The target is steroid delta-isomerase from Mycobacteriales.

Target sequence: MATPDQIREVVARYAKRLTAGSASDIADLYTADAVVEDPVGTPPHEGRDAIEKFYATVCQADLTAEHQGVRVAGDSAAFGLTVVAKAGDQTITVNPIDVMTFDSDGKITSMRAYWSQDDMTVE

Starting binder sequence: SKVEELEKEIKELIEELEKLLSKPLDESGWTEQDKQEYYSALFWFILLKSVVEKVKGKLSEEELEQILSDLKEYGEIFRRKYQ

Predicted starting complex, target first:
């Protein structure tokens, strides 16, 4: 089982790669058969190819992410994220809570992002 | 070229969707699933606009085809909510 410190390190790396990484670098954090549901309640992204395509949009956008409030229990972590993206004169901010599960090597096996309209502002 | 055609089509679709989204939205009668569908699509639409602006002229034909496909999907969601 991955240690709590290994899990915290992966969470920090995830947040940094959202801001300044490639989609391939983010997908490398996941297992080959991992699942991403973002936000929860929308169709999930299953497997390496789907996950990499999903993060390609994120990584190519003018977007920054900061993580906070990491809690690790067993093979899982929950943490807050502040995501800010800019398009022209619009700024969108989303504050999801992400929940991840990990395998024994510290690879992410699932990610679920909990957010809705109440967690989003557009200016 | 195919790249130029895709870039023009993407620009025109973004402008069309921006015009639609500028209209008042009536959320009366929406379920929580309706809200989740609309506001997630809005977030992704804004991100796609950010990509098109940031990497203008540097996207491959395949990347442009994917962006256009995603914009059409979000557009269908928006149009259903504005009917």

All structures and binding outcomes described here are computed, not measured.

What do p.Ser40Gln, p.Leu42Glu and p.Lys49Glu do together in the binder's second helix? The variant is expected to be a far weaker binder than its parent, the starting design. The original residues meet target Pro39, Met120 and Gln90, respectively. The variant cannot be placed reliably on the target, so the cause stays open.

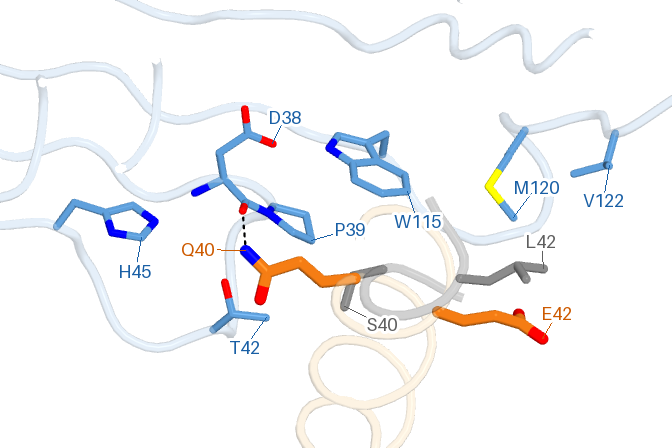
Mutations p.Ser40Gln and p.Leu42Glu near target Pro39 and Met120, with old side chains gray, new ones orange and target residues blue. Dashes in these pictures mark polar contacts in a single prediction; only those that persist from model to model count as bonds in the text.

Does p.Glu63Asp, in the third helix, make a difference? Predicted binding is about the same, and the parent stays. The shorter acid only grazes target Gln60, suggesting that glutamate's hydrogen bond to it is dispensable.

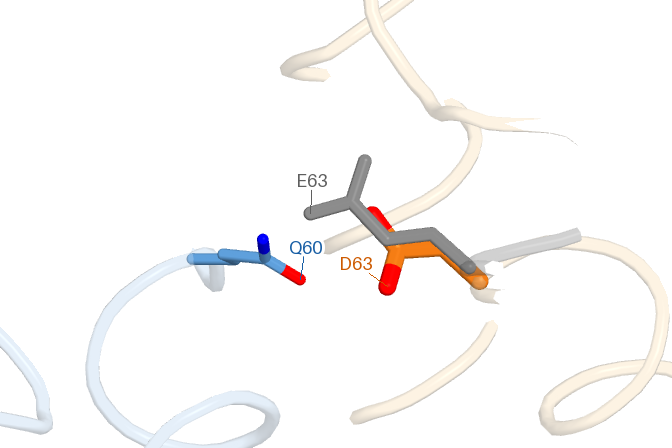
Mutation p.Glu63Asp beside target Gln60.

How does the second helix take p.Lys35Pro, p.Ile46Arg and p.Glu53Lys? A much weaker binder is expected. Position 35 loses target Gln117, position 46 keeps target Ile92 but loses Val122, and position 53 leaves target Ala87 and Gly88. Proline may strain the helix, and arginine may suit its nonpolar neighbours poorly, but neither effect is isolated.

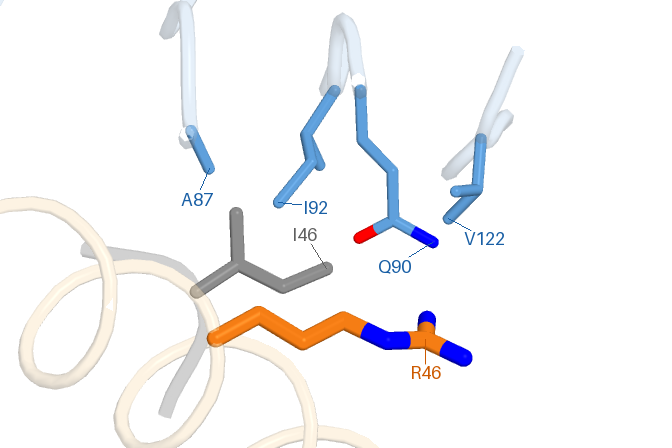
Mutation p.Ile46Arg near target Ile92 and Val122.

What about p.Glu27Asp, in a binder loop? Expected binding hardly moves, so the parent is retained. Glutamate has no lasting target contact, while aspartate just brushes target Gln117. Binder Leu42 loses target Met120 at no apparent cost.

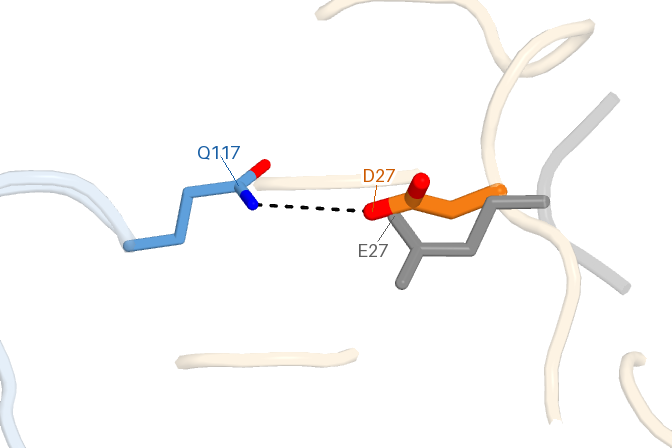
Mutation p.Glu27Asp beside target Gln117.

What follows from p.Ser40Leu, p.Ser50Pro and p.Val51Gln in the second helix? This variant is expected to bind far more weakly. Proline cannot make binder Ser50's hydrogen bonds to the backbone of target Asp62 and Lys86, and may distort the helix. Although binder Leu40 reaches target Trp115 and binder Gln51 bonds to target Gln60, binder Gln36 loses its own bonds to the target backbone.

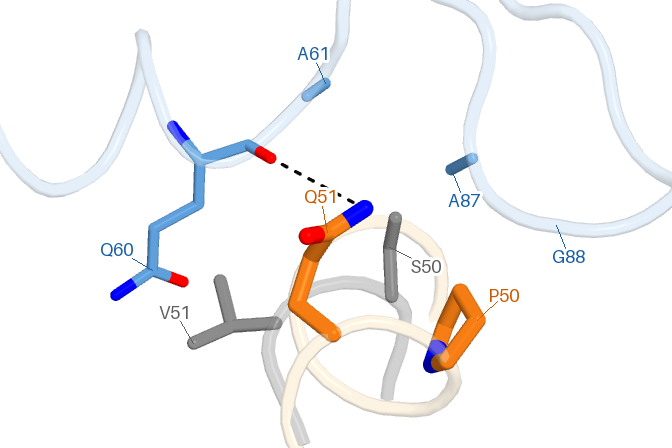
Mutations p.Ser50Pro and p.Val51Gln near target Gln60 and Ala87, with the parent laid onto the variant's pose.

How do p.Tyr39Phe, p.Trp44Met and p.Tyr82Arg fare together? The variant is expected to be a stronger binder and becomes the parent. Binder Phe39 keeps target Gln117 and Met120 without tyrosine's hydroxyl, while flexible Met44 keeps target Phe54 and trades Val58 for Thr57. Position 82, in the third helix, makes no steady contact either way, and binder Glu27 gains a hydrogen bond to target Gln117. No single mutation can be credited.

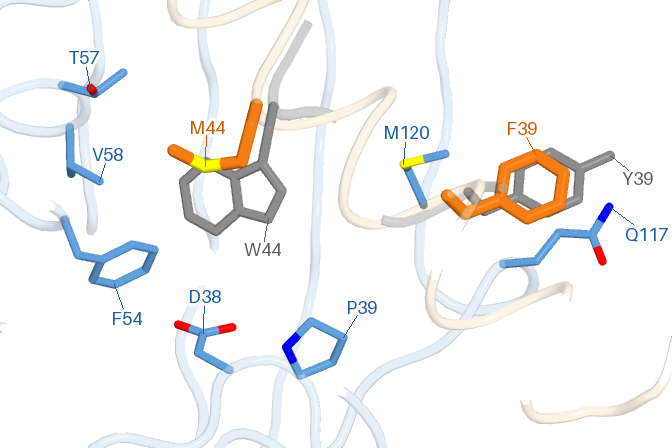
Mutations p.Trp44Met and p.Tyr39Phe near target Phe54, Thr57, Gln117 and Met120.

What happens with p.Lys35Tyr, p.Ser40Gly, p.Met44Lys and p.Leu48Phe, all in the second helix? The prediction is a far weaker binder, with no trustworthy bound arrangement. A charge where binder Met44 rests against target Phe54 and Thr57 could be unfavorable, though the other mutations may contribute.

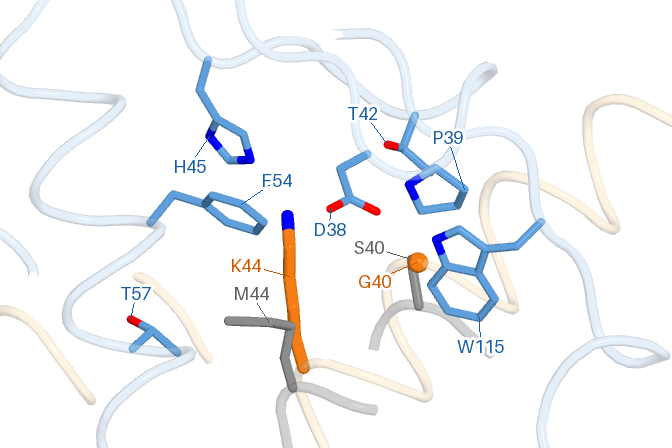
Mutations p.Met44Lys and p.Ser40Gly near target Pro39, Phe54 and Thr57.

Does p.Gln33Ser, early in the second helix, matter? The variant is expected to bind about as well as the parent and is not kept. The shorter serine gives up a hydrogen bond to the backbone of target Gly41, which apparently contributes little.

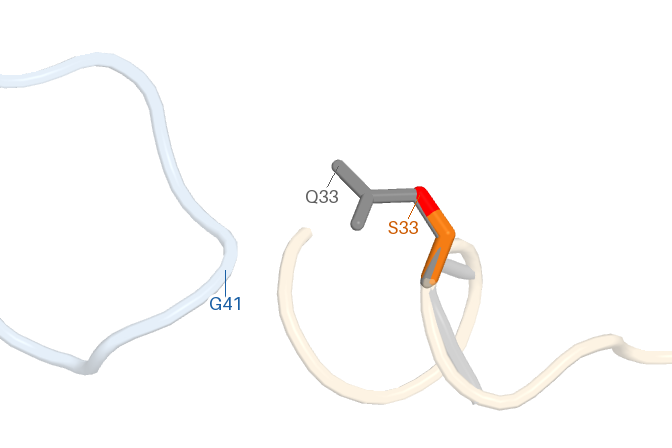
Mutation p.Gln33Ser beside target Gly41.

What does p.Glu63Leu do in the third helix? It is expected to give a weaker binder. The hydrogen bond to target Gln60 goes, as does the one from binder Lys54 to the backbone of target Ala61. Since aspartate also loses the Gln60 bond without penalty, charge or polarity may matter more here than that bond.

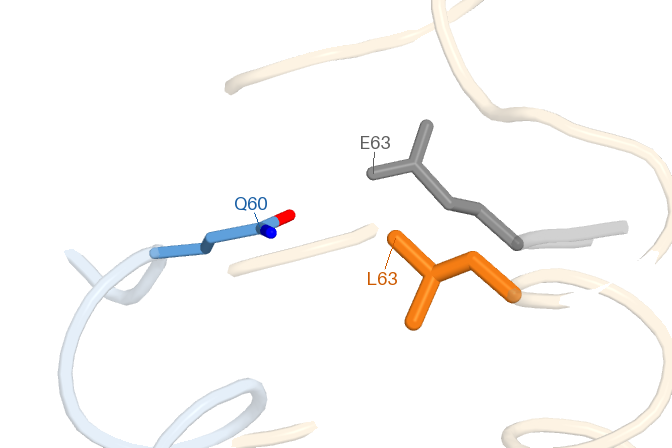
Mutation p.Glu63Leu beside target Gln60.

How does p.Ile46Glu, midway along the second helix, compare with the parent? Binding is predicted to be far weaker. Isoleucine lies against target Ile92 and Val122, whereas glutamate keeps only Ile92, probably at the cost of placing charge on a nonpolar patch. Binder Lys49 and Ser50 also lose hydrogen bonds to target Gln90 and Asp62, respectively.

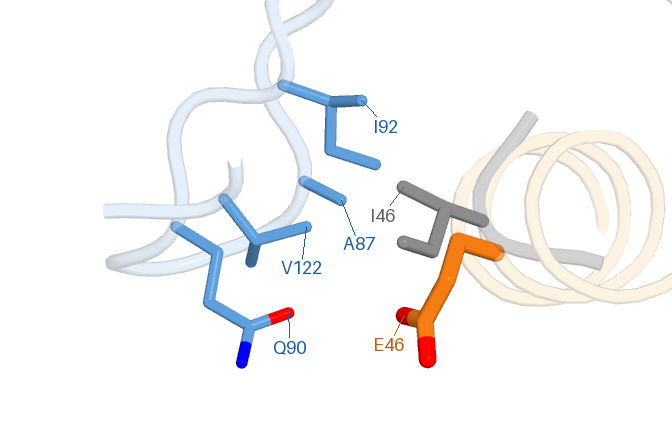
Mutation p.Ile46Glu near target Gln90, Ile92 and Val122.

And p.Ile46Ser at the same position? A weaker binder is expected, though less markedly so than with glutamate. Serine scarcely reaches target Ala87 and Ile92 and misses Val122, and binder Lys49 again loses its bond. Together these variants suggest that removing nonpolar bulk hurts and adding charge hurts more.

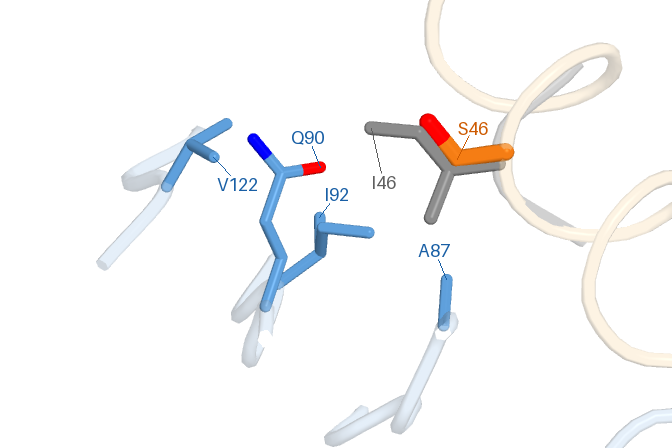
Mutation p.Ile46Ser near target Ala87, Ile92 and Val122.

What comes of p.Glu53Ile, farther along that helix? This variant is expected to be a stronger binder and takes over as parent. Isoleucine still rests on target Ala87 but gives up the hydrogen bond to the backbone of target Gly88. A nonpolar partner for alanine's methyl group may be worth more than that bond.

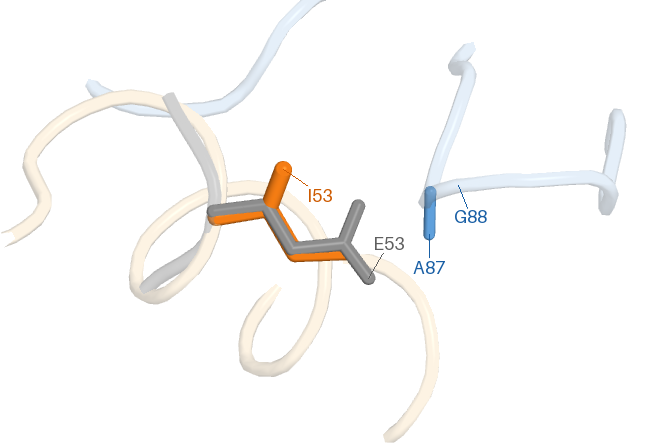
Mutation p.Glu53Ile near target Ala87 and Gly88.

Does p.Glu4Lys, a charge reversal in the first helix, change anything? Predicted binding is essentially unchanged, and the parent stands. Neither side chain makes lasting contact with the target.

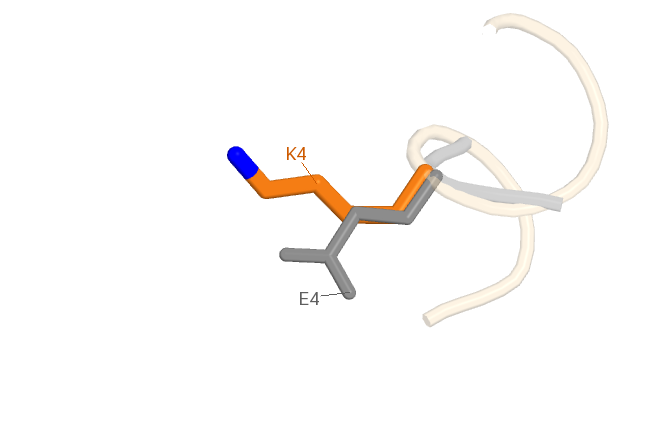
Mutation p.Glu4Lys, with no target residue near enough to draw.

What if p.Glu4Lys comes with p.Glu27Gln, p.Ser40Gly and p.Val55His? A stronger binder is expected, and all four are carried forward. Where valine only skims target Gln60, binder His55 presses against it and hydrogen-bonds to its backbone. Binder Gln27 keeps the bond to target Gln117, while Gly40 largely lets go of target Pro39. Histidine is a plausible source of the gain, but it is not tested alone.

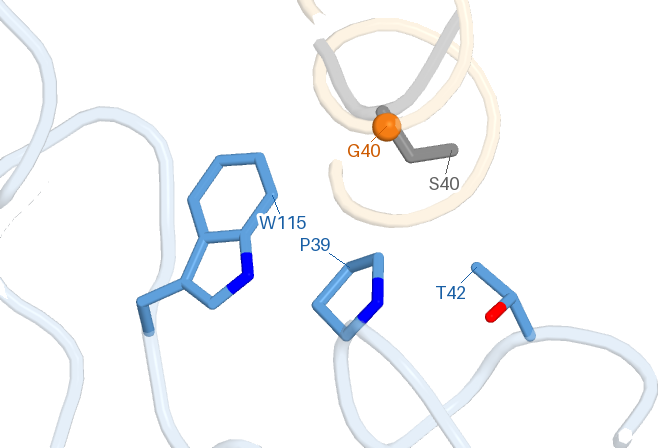
Mutation p.Ser40Gly near target Pro39, Thr42 and Trp115.

How does the third helix respond to p.Gln66Asp? The variant is expected to be a comparable binder and is not adopted. Glutamine leans on target Lys53, while the shorter aspartate makes no steady contact despite its complementary charge, so this contact seems minor.

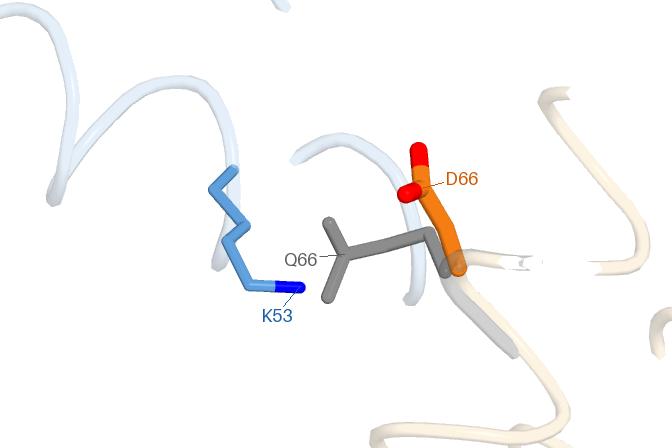
Mutation p.Gln66Asp beside target Lys53.

What is the effect of p.Gln36Glu, p.Glu37Gln and p.Phe39Leu in the second helix? Together they are expected to make a weaker binder. Position 36 loses its hydrogen bonds to the backbone of target Val40 and Trp115, perhaps because glutamate lacks glutamine's donor group. Position 37 remains marginal, and binder Gln27 loses its bond to target Gln117. Binder Leu39's added contacts with target Trp115 and Ser116 apparently do not compensate.

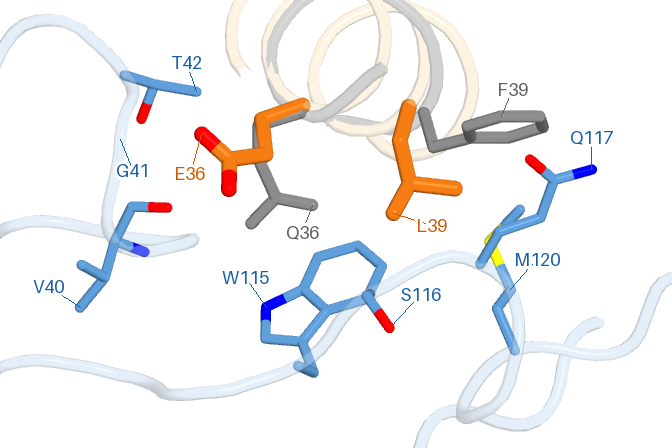
Mutations p.Gln36Glu and p.Phe39Leu near target Val40, Trp115 and Gln117.

Where do p.Phe43Ile, p.Met44Glu, p.Leu48Met and p.Gln66Leu lead? The expected result is a much weaker binder. Without its ring, position 43 loses target Val83 and Val94, while the newly charged position 44 leaves target Phe54. Position 48 loosens from target Thr57, and position 66 leaves target Lys53. Poorer nonpolar packing is a likely cause, though each mutation's share is unknown.

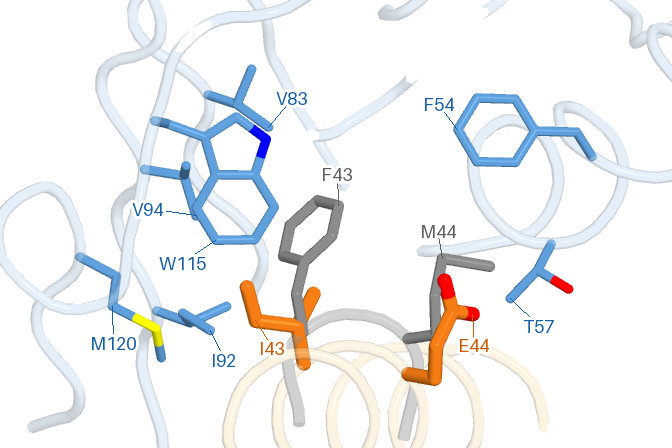
Mutations p.Phe43Ile and p.Met44Glu near target Phe54, Val83, Val94 and Trp115.

What do p.Lys35Ser, p.Ile46Gly, p.Ser50Thr and p.Asp70Phe produce? This variant is expected to be a far weaker binder, and its position on the target is uncertain. Glycine removes the side chain that covers target Ile92 and Val122, which fits the other results at position 46. Threonine might also crowd binder Ser50's site, but there are no dependable contacts to check.

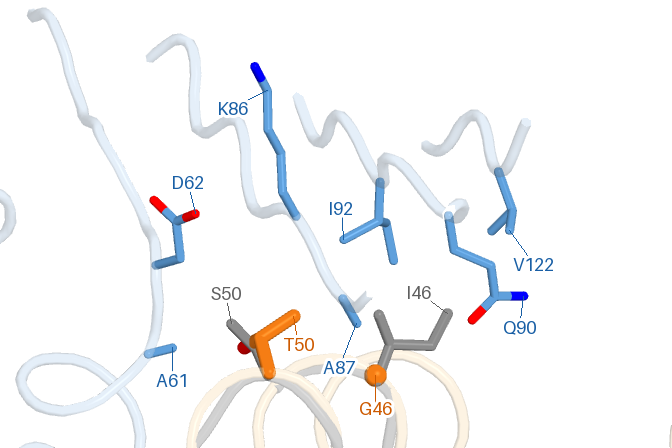
Mutations p.Ser50Thr and p.Ile46Gly near target Asp62, Lys86 and Ile92, with the variant laid onto the parent's pose.

The best design carries p.Glu4Lys, p.Glu27Gln, p.Tyr39Phe, p.Ser40Gly, p.Trp44Met, p.Glu53Ile, p.Val55His and p.Tyr82Arg. It is expected to be a far stronger binder than the starting design, and its interface is predicted with confidence.

Final binder sequence: SKVKELEKEIKELIEELEKLLSKPLDQSGWTEQDKQEYFGALFMFILLKSVVIKHKGKLSEEELEQILSDLKEYGEIFRRKRQ

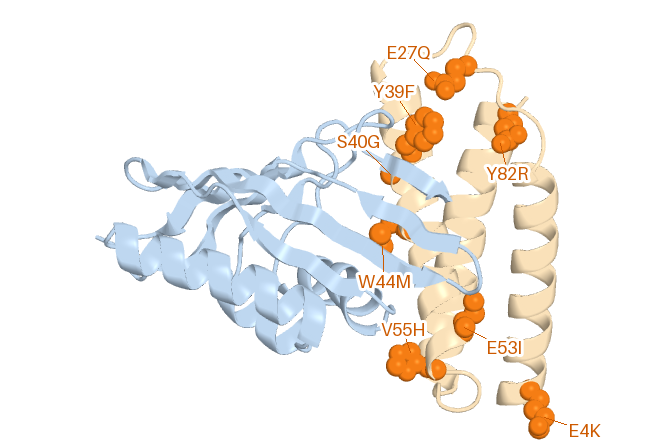
The final complex, with the target pale blue, the binder pale orange and side chains that differ from the start as orange spheres.

The predictions favor a binder whose second helix presents a nonpolar face. The clearest case is binder Ile46, on target Ile92 and Val122, and isoleucine also outdoes glutamate at position 53, beside target Ala87. Combined mutations give less direct support to binder Phe43 against target Val83, Ile92, Val94 and Trp115, to Met44 against target Phe54, and to Phe39 against target Met120. Binder Leu47 and Val51 continue this face.

Around it, the predictions favor polar side chains that reach the target's backbone: binder Gln36 for target Val40 and Trp115, Ser50 for target Asp62 and Lys86, and possibly His55 for target Gln60. At position 63 they prefer either acid to leucine. They argue against small or charged residues at 46 and, more tentatively, against charge at 36 or 44, bulk at 40 and proline within the second helix.